Scientist: The target is the PINIT domain of the rat E3 SUMO-protein ligase PIAS2: QPSPPIPPVHPDVQLKTLPFYDVLDVLIKPTSLVQSSIQRFQEKFFIFALTPQQVREICISRDFLPGGRRDYTVQVQLRLCLAETSCPQEDNYPNSLCIKVNGKLFPLPGYAPPPKNGIEQKRPGRPLNITSLVRLSSAVPNQISISWASEIGKNYSMSVYLVRQL

The starting nanobody, numbered sequentially, is: QLQLQESGPGLVKPSETLSLTCTVSGGSVNSRKYAWGWIRQPPGKGLEWIGHIFFGGITFYNPSLENRVTISVDTSKNQFSLKLSSVTAADTAVYYCARGPAYEIDKLEVDYRGQGTLVTVSS

Computed backbone of the complex, before any changes:
């Protein structure tokens, strides 16, 4: 007999769908970035592993660009959003976000907006293509470190997807 | 369908090592999606995460127990195990083996667990 349904890790958190991507796999389901009431800055670590087929699909999709960059049609995509369950969430970053993949800093895309009235303004959120820092091996897992500054009354979620760009 | 079954002695003397095995059927312990772990419930108390093991032999332990805990996998028998050394009466609990998504290193979000086995630490 099947078990009773297990609630999701973060019930009802849903990201808005991205029209130019197909989701091939959910590598990390939406998971809370739990913050301590004592610490201003938080760090949390996450782990996932790729199958041999997924590694092959990513590698086959690679195109080489000027400056030694690599572009992937099949990508590992990290998304961050508010942990809100009332409606689908757009990509949204916590304050002072710093992401490392396998110990290497992932630079956030776009320009940080200038401070206003001494208050730091957030970068607009968007899906993060972390594929270039992922270890493309099915023998070892990958680690993501997410660091952020606490915000009163706001909690964030992270999730990781294998996607194909349409 | 997936079944997890704990086995091991129900009585352990103080200062000795508690040793339990979980036999998994209906799925593989060598999973890239799931971690396999141990939780316990002391009498009259809530559930406590002990630790878990993920693909490649990567282990994560509750910091309060980490110096006494070893979790390992035997893929040939589709089993994983718990050893908890230097036990005291405070280690008396119902022990459950469990599965959950492998995302977090400091907790296991259990989606399936065994029936549990009582281990009593007593002279």
């Amino acid at each position: 007999q099947p078990s009773p349904p297990i609630p999701p890790v973060h019930p009802d958190v849903q990201l808005k769908t991205l029209p130019f991507y197909d989701v091939l796999d959910v590598l990390i389901k939406p998971t809370s970035l739990v913050q301590s009431s004592i610490q201003r800055f938080q760090e949390k670590f996450f782990i996932f592993a790729l199958t041999p087929q997924q590694v092959r699909e990513i590698c086959i999709s690679r195109d080489f660009l000027p400056g030694g960059r690599r572009d992937y049609t099949v990508q590992v995509q990290l998304r961050l959003c508010l942990a809100e369950t009332s409606c689908p969430q757009e990509d949204n970053y916590p304050n002072s976000l710093c992401i490392k993949v396998n110990g290497k800093l992932f630079p956030l895309p776009g320009y940080a907006p200038p401070p206003k009235n001494g208050i730091e303004q957030k970068r607009p959120g968007r899906p993060l293509n972390i594929t270039s820092l992922v270890r493309l091996s099915s023998a070892v897992p990958n680690q993501i470190s997410i660091s952020w500054a606490s915000e009163i009354g706001k909690n964030y979620s992270m999730s990781v997807y294998l996607v194909r760009q349409l | 369908q997936l079944q997890l079954q704990e086995s091991g002695p129900g009585l352990v003397k103080p200062s000795e090592t508690l040793s339990l095995t979980c036999t998994v059927s209906g799925g593989s312990v060598n999973s890239r999606k799931y971690a396999w772990g141990w939780i316990r419930q002391p009498p009259g108390k809530g559930l406590e995460w002990i630790g878990h093991i993920f693909f490649g032999g990567i282990t994560f332990y509750n910091p309060s127990l980490e110096n006494r805990v070893t979790i390992s996998v035997d893929t040939s028998k589709n089993q994983f195990s718990l050893k908890l050394s230097s036990v005291t009466a405070a280690d008396t609990a119902v022990y459950y083996c469990a599965r959950g998504p492998a995302y977090e290193i400091d907790k296991l979000e259990v989606d399936y667990r065994g029936q549990g086995t009582l281990v009593t630490v007593s002279s």

Colleague: All structures and binding outcomes here are predictions, with no measurements behind them.

Scientist: Would R32T, in the binder's CDR1, be a gain or a loss for binding?

Colleague: A predicted loss. Arg32 lies against the target's Ala49, Thr51 and Ser138 and hydrogen-bonds to the backbones of Leu50 and Ser138. Threonine keeps only the Ala49 contact, probably being too short to span these loops.

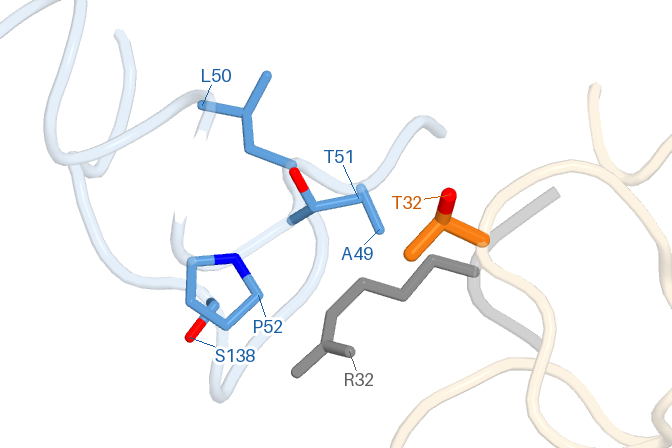
R32T beside target Ala49, Leu50 and Ser138, with the old side chain gray, the new orange and target residues blue. Here and below, any dashes link polar atoms that lie close in one sampled model; a bond that most other predictions lack is treated as absent in the text.

Scientist: Does Y103I, in CDR3, disrupt association?

Colleague: Yes, severely, in the prediction. Tyr103 rests on target Ile28 and Lys29 and hydrogen-bonds to the Lys29 backbone. Isoleucine retains only the backbone bond to target Ile47, and the binder shifts position.

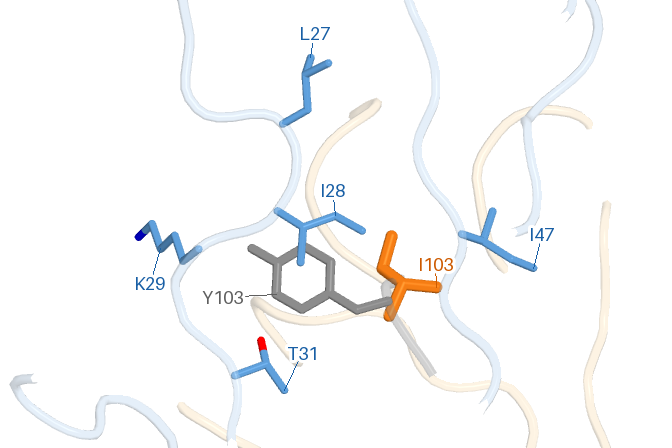
Y103I near target Ile28, Lys29 and Ile47.

Scientist: True or false: R32Q would favor binding over the reference, our best design so far.

Colleague: False; it is predicted to disfavor binding strongly. Glutamine preserves most of arginine's contacts, though binder Tyr103 loses its backbone bond to target Ile47. Arginine's length or charge may matter, but the contacts hardly explain so large a drop.

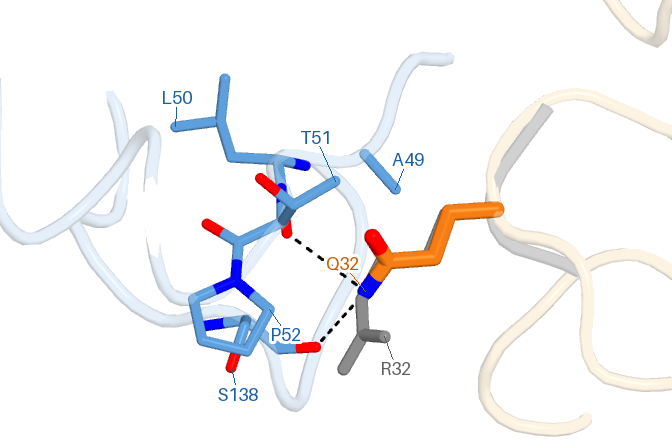
R32Q near target Leu50, Thr51 and Ser138.

Scientist: Up, down or flat: how does Y103K affect binding?

Colleague: Flat, as modelled. Lysine still touches target Ile28, keeps the Ile47 backbone bond and hydrogen-bonds to Thr31. Given isoleucine's result, reach seems more important here than an aromatic ring.

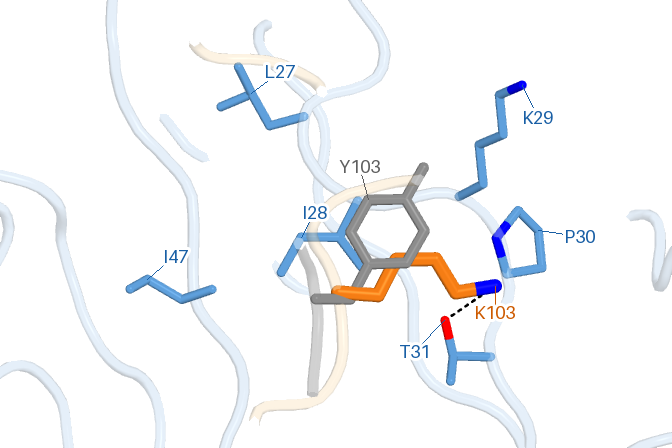
Y103K near target Ile28, Thr31 and Ile47.

Scientist: Is Y112N, in CDR3, harmful or helpful?

Colleague: Neither, by prediction. Tyr112 has no stable partner, while asparagine meets the target's Gln1. Elsewhere, binder Lys33 loses its salt bridge to target Asp25, possibly offsetting the new contacts.

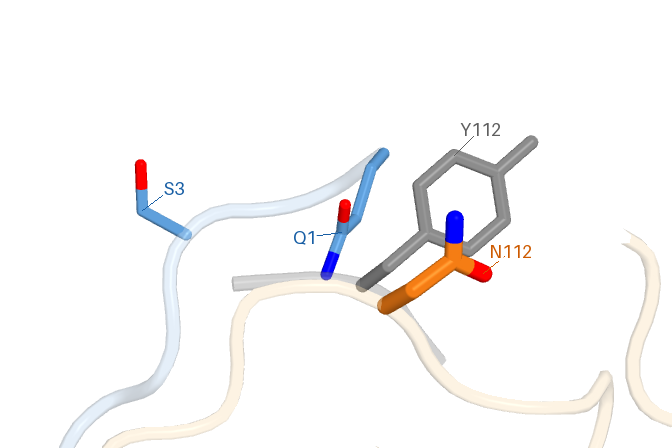
Y112N near target Gln1 and Ser3.

Scientist: Would I105V, also in CDR3, be a gain or a loss?

Colleague: Neither is predicted. Ile105 sits against Phe45 and Ile47 on a target strand. Valine, one carbon smaller, keeps only Phe45, but binder Ile58 picks up Ile47 and may compensate.

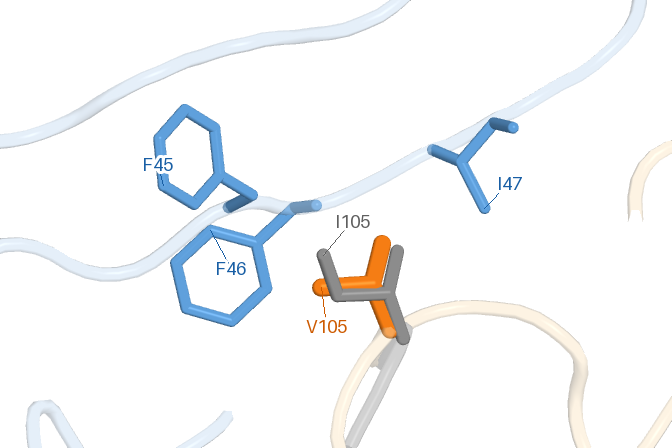
I105V near target Phe45, Phe46 and Ile47.

Scientist: Does E104L+I105V disrupt association?

Colleague: No, modelled association is unaffected. In CDR3, Glu104 touches target Thr31 and Phe46 and forms a salt bridge with Lys44. Leucine keeps just Phe46, while Val105 covers target Phe45, Phe46 and Ile47. Hydrophobic contact may make up for the lost polar ones.

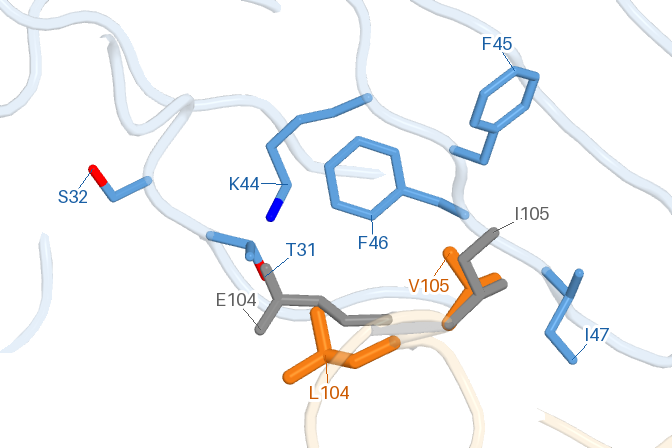
E104L+I105V near target Thr31, Lys44, Phe45 and Phe46.

Scientist: True or false: I58F+V110P would favor binding.

Colleague: True, slightly, in the prediction, and this becomes the reference. Position 58 in CDR2 touches target Pro141 before and after, while 110 in CDR3 has no lasting contact either way. Aromatic rings often stack well on proline, but this round cannot separate the two mutations.

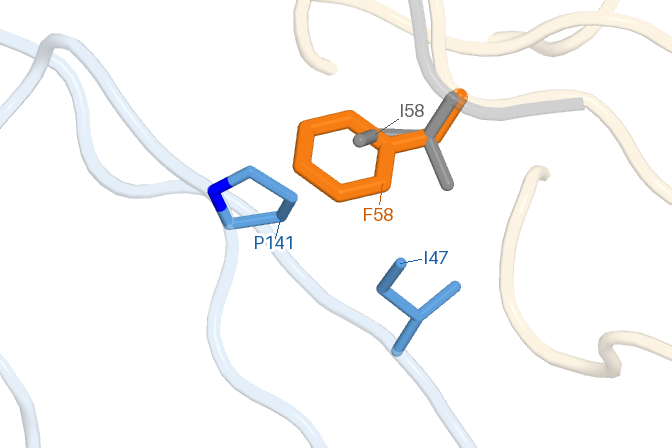
I58F near target Ile47 and Pro141.

Scientist: Up, down or flat for E104L on that new reference?

Colleague: Down, as computed. Leucine again gives up target Thr31 and Lys44. Binder Tyr103 also loses hold of target Lys29, and binder Lys107 sits near the like-charged target Lys44. That repulsion might explain the difference from the earlier pair, though the background differs too.

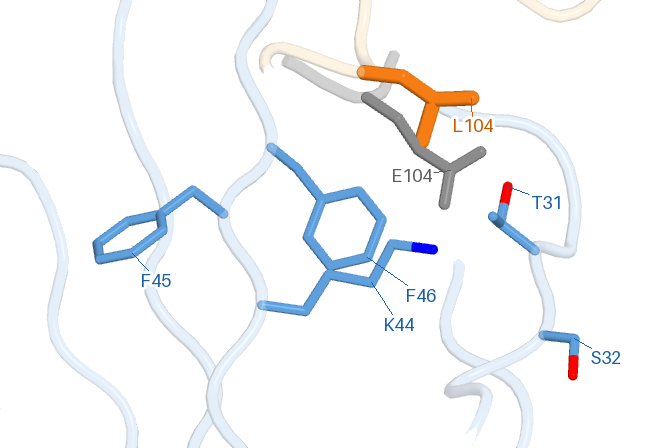
E104L near target Thr31, Lys44 and Phe46.

Scientist: Is A102G, in CDR3, harmful or helpful?

Colleague: Helpful, the prediction says, so it joins the reference. Both residues only graze target Ile47, and the binder actually loses Tyr103's hydrogen bond to target Lys29 and Glu104's salt bridge. The contacts don't explain the gain; perhaps glycine lets the loop bend with less strain.

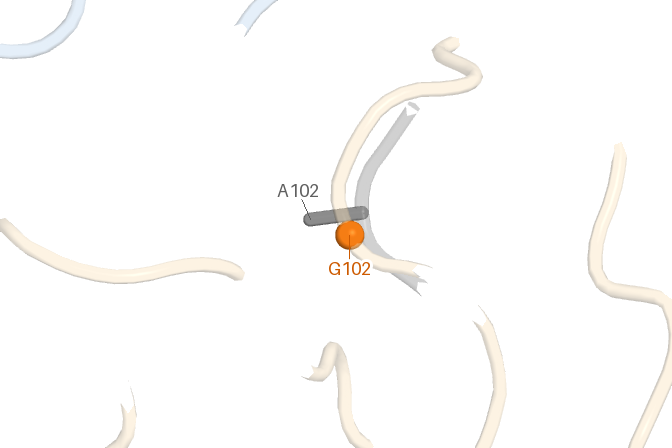
A102G, with no target residue close enough to draw.

Scientist: Would K107S+P110V be a gain or a loss?

Colleague: Neither, as modelled. These CDR3 positions lack steady contacts before and after. The hydrogen bond and salt bridge lost last round return, while binder Phe55 leaves target Ala139, for no net benefit.

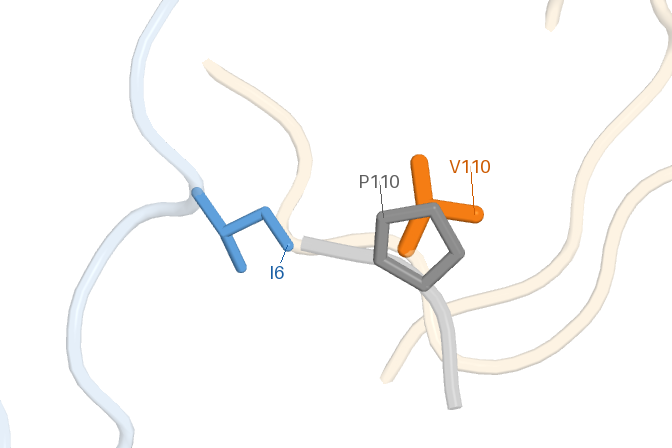
P110V near target Ile6.

Scientist: Does the reversion F58I disrupt association?

Colleague: No, predicted association is about the same. Isoleucine touches target Pro141 as phenylalanine does, so either hydrophobic residue seems adequate in this background. The reference keeps Phe58.

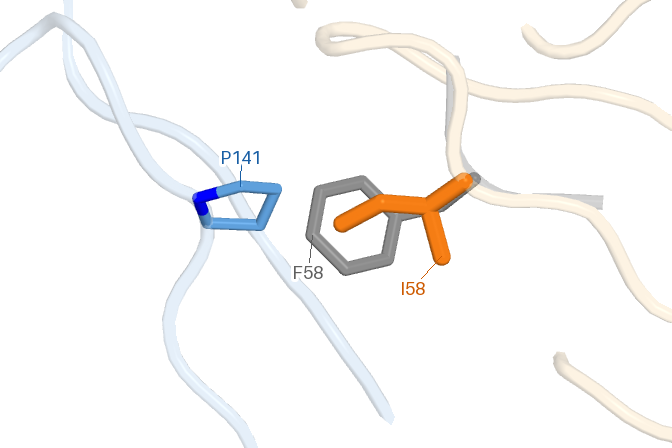
F58I near target Pro141.

Scientist: True or false: F54Y+Y112L would favor binding.

Colleague: False; it is expected to disfavor binding slightly. In CDR2, Phe54 nestles against target Ile47, Phe48, Ala49 and Pro141. Tyrosine keeps these and hydrogen-bonds to the Ala49 backbone, while position 112 remains without a stable partner. Binder Phe60 loses target Ile47, which could reflect either mutation.

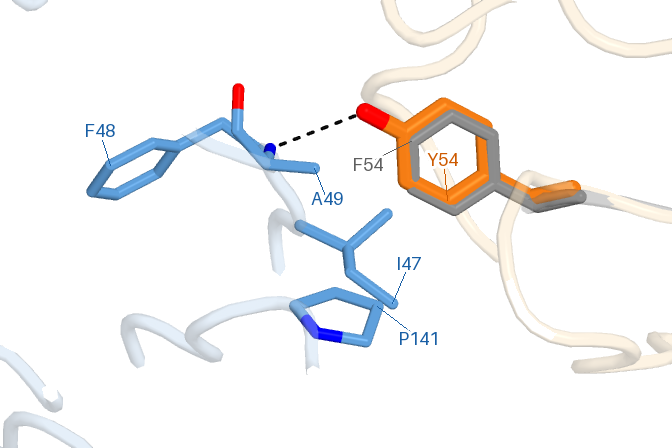
F54Y near target Ile47, Phe48, Ala49 and Pro141.

Scientist: Up, down or flat for P110V alone?

Colleague: Flat, by prediction. Neither residue holds the target steadily. So each half of I58F+V110P can be undone singly without clear cost, and neither earns sole credit for that small gain. Pro110 stays.

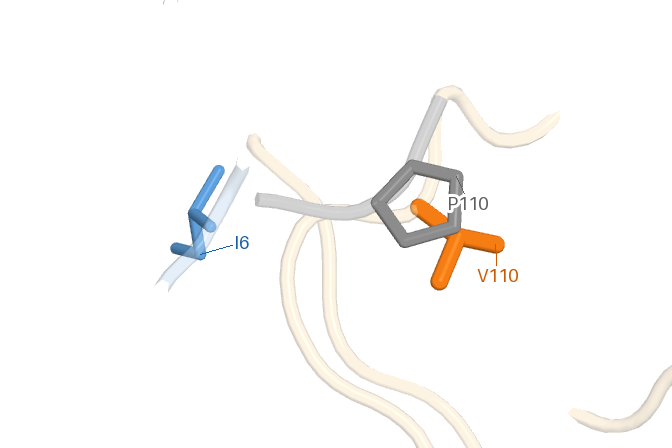
P110V near target Ile6.

Scientist: Is F58I+I105V harmful or helpful?

Colleague: Harmful, as computed. Ile58 still meets target Pro141, and Val105 touches Phe45, Phe46 and Ile47. However, binder Phe55 leaves target Ala139, and binder Lys107 approaches target Lys44. Each mutation was tolerated alone, I105V on an earlier reference, so shrinking both hydrophobic side chains may be too much.

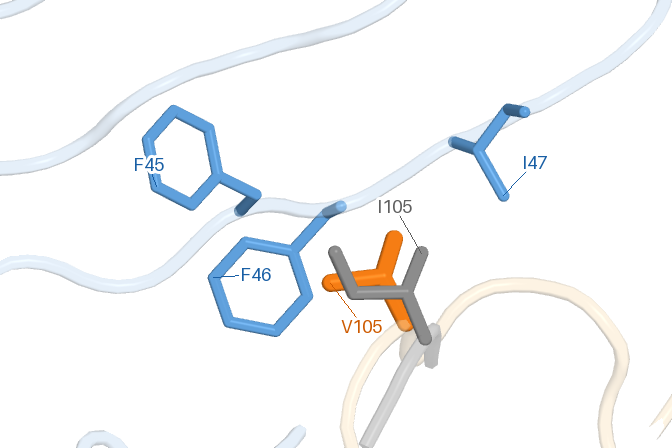
I105V near target Phe45, Phe46 and Ile47.

Scientist: Would K33R, in CDR1, be a gain or a loss?

Colleague: A slight predicted gain, and it is carried forward. Both residues form a salt bridge with target Asp25 and hydrogen-bond to the Val26 backbone. Arginine's broad guanidinium group may serve these neighboring strand residues with better geometry.

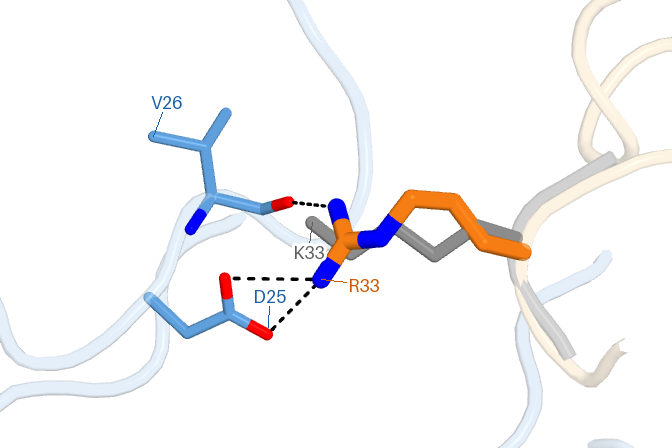
K33R near target Asp25 and Val26.

Scientist: Does F54Y by itself disrupt association?

Colleague: No, computed association is unchanged. The ring keeps its partners and the hydroxyl again bonds to the backbone of target Ala49. That bond may merely repay the cost of taking the hydroxyl out of water.

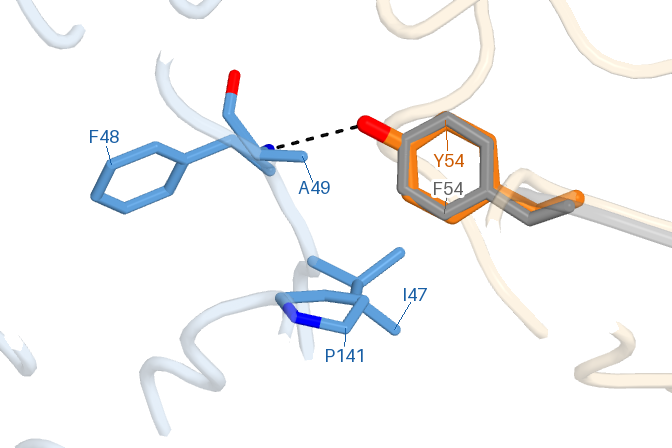
F54Y near target Ile47, Phe48, Ala49 and Pro141.

Scientist: True or false: F58E+D106E would favor binding.

Colleague: False; predicted binding is far weaker. In CDR3, Glu106 preserves Asp106's salt bridge to target Lys44. Glu58 puts a charge against the nonpolar target Pro141 and Ile47, and binder Arg32 loses its packing against target Ser138. Burying that charge is the likelier cause, though neither mutation is isolated.

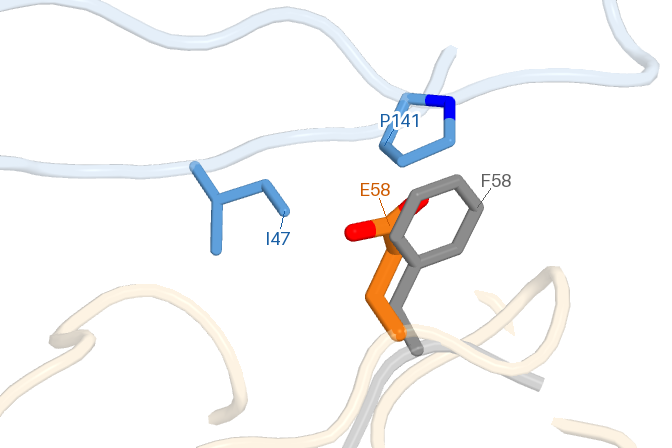
F58E near target Ile47 and Pro141.

Scientist: Up, down or flat for F60E, in CDR2?

Colleague: Sharply down, as modelled. Phe60 leans on target Ile47, whereas glutamate finds no steady partner. New contacts from binder Glu104 and Ile105 do not rescue it, suggesting that hydrophobic cover here matters.

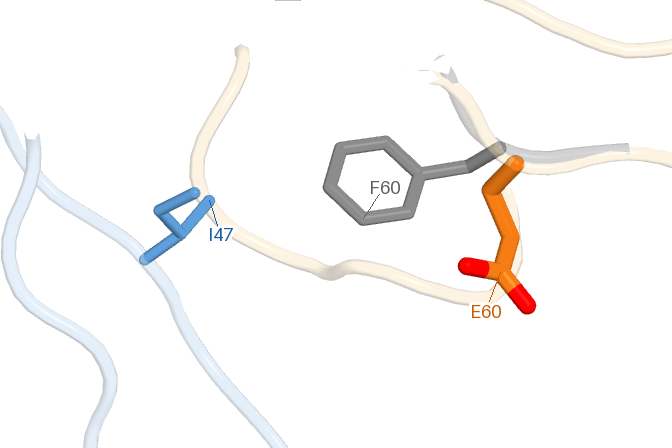
F60E near target Ile47.

Scientist: Which design comes out best overall?

Colleague: The one carrying K33R+I58F+A102G+V110P, predicted to bind far better than the start, with a confidently modelled interface: QLQLQESGPGLVKPSETLSLTCTVSGGSVNSRRYAWGWIRQPPGKGLEWIGHIFFGGFTFYNPSLENRVTISVDTSKNQFSLKLSSVTAADTAVYYCARGPGYEIDKLEPDYRGQGTLVTVSS

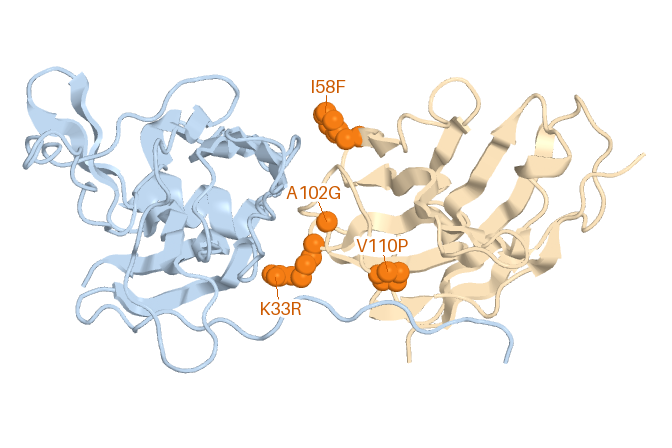
The final complex, with the target pale blue, the binder pale orange and side chains that differ from the start as orange spheres.

Scientist: So what does this target want from a binder?

Colleague: The predictions favor hydrophobic cover over the target's Phe45 to Ala49 stretch and its Ala139 and Pro141 loop, supplied by binder Phe54, Phe55, Phe58, Phe60 and Ile105. Beside that patch, they favor arginine at binder position 32, reaching the target's loop backbones, and slightly prefer it at 33, facing target Asp25. In CDR3, they favor glycine at 102, a side chain at 103 long enough to reach target Ile28, and keeping Glu104 by target Thr31, while binder Asp106 pairs with target Lys44.

They argue against shortening Arg32, putting isoleucine at 103, shrinking 58 and 105 together, or placing a negative charge at 60 and probably 58. An extra hydrogen bond or salt bridge does not by itself mean better predicted binding.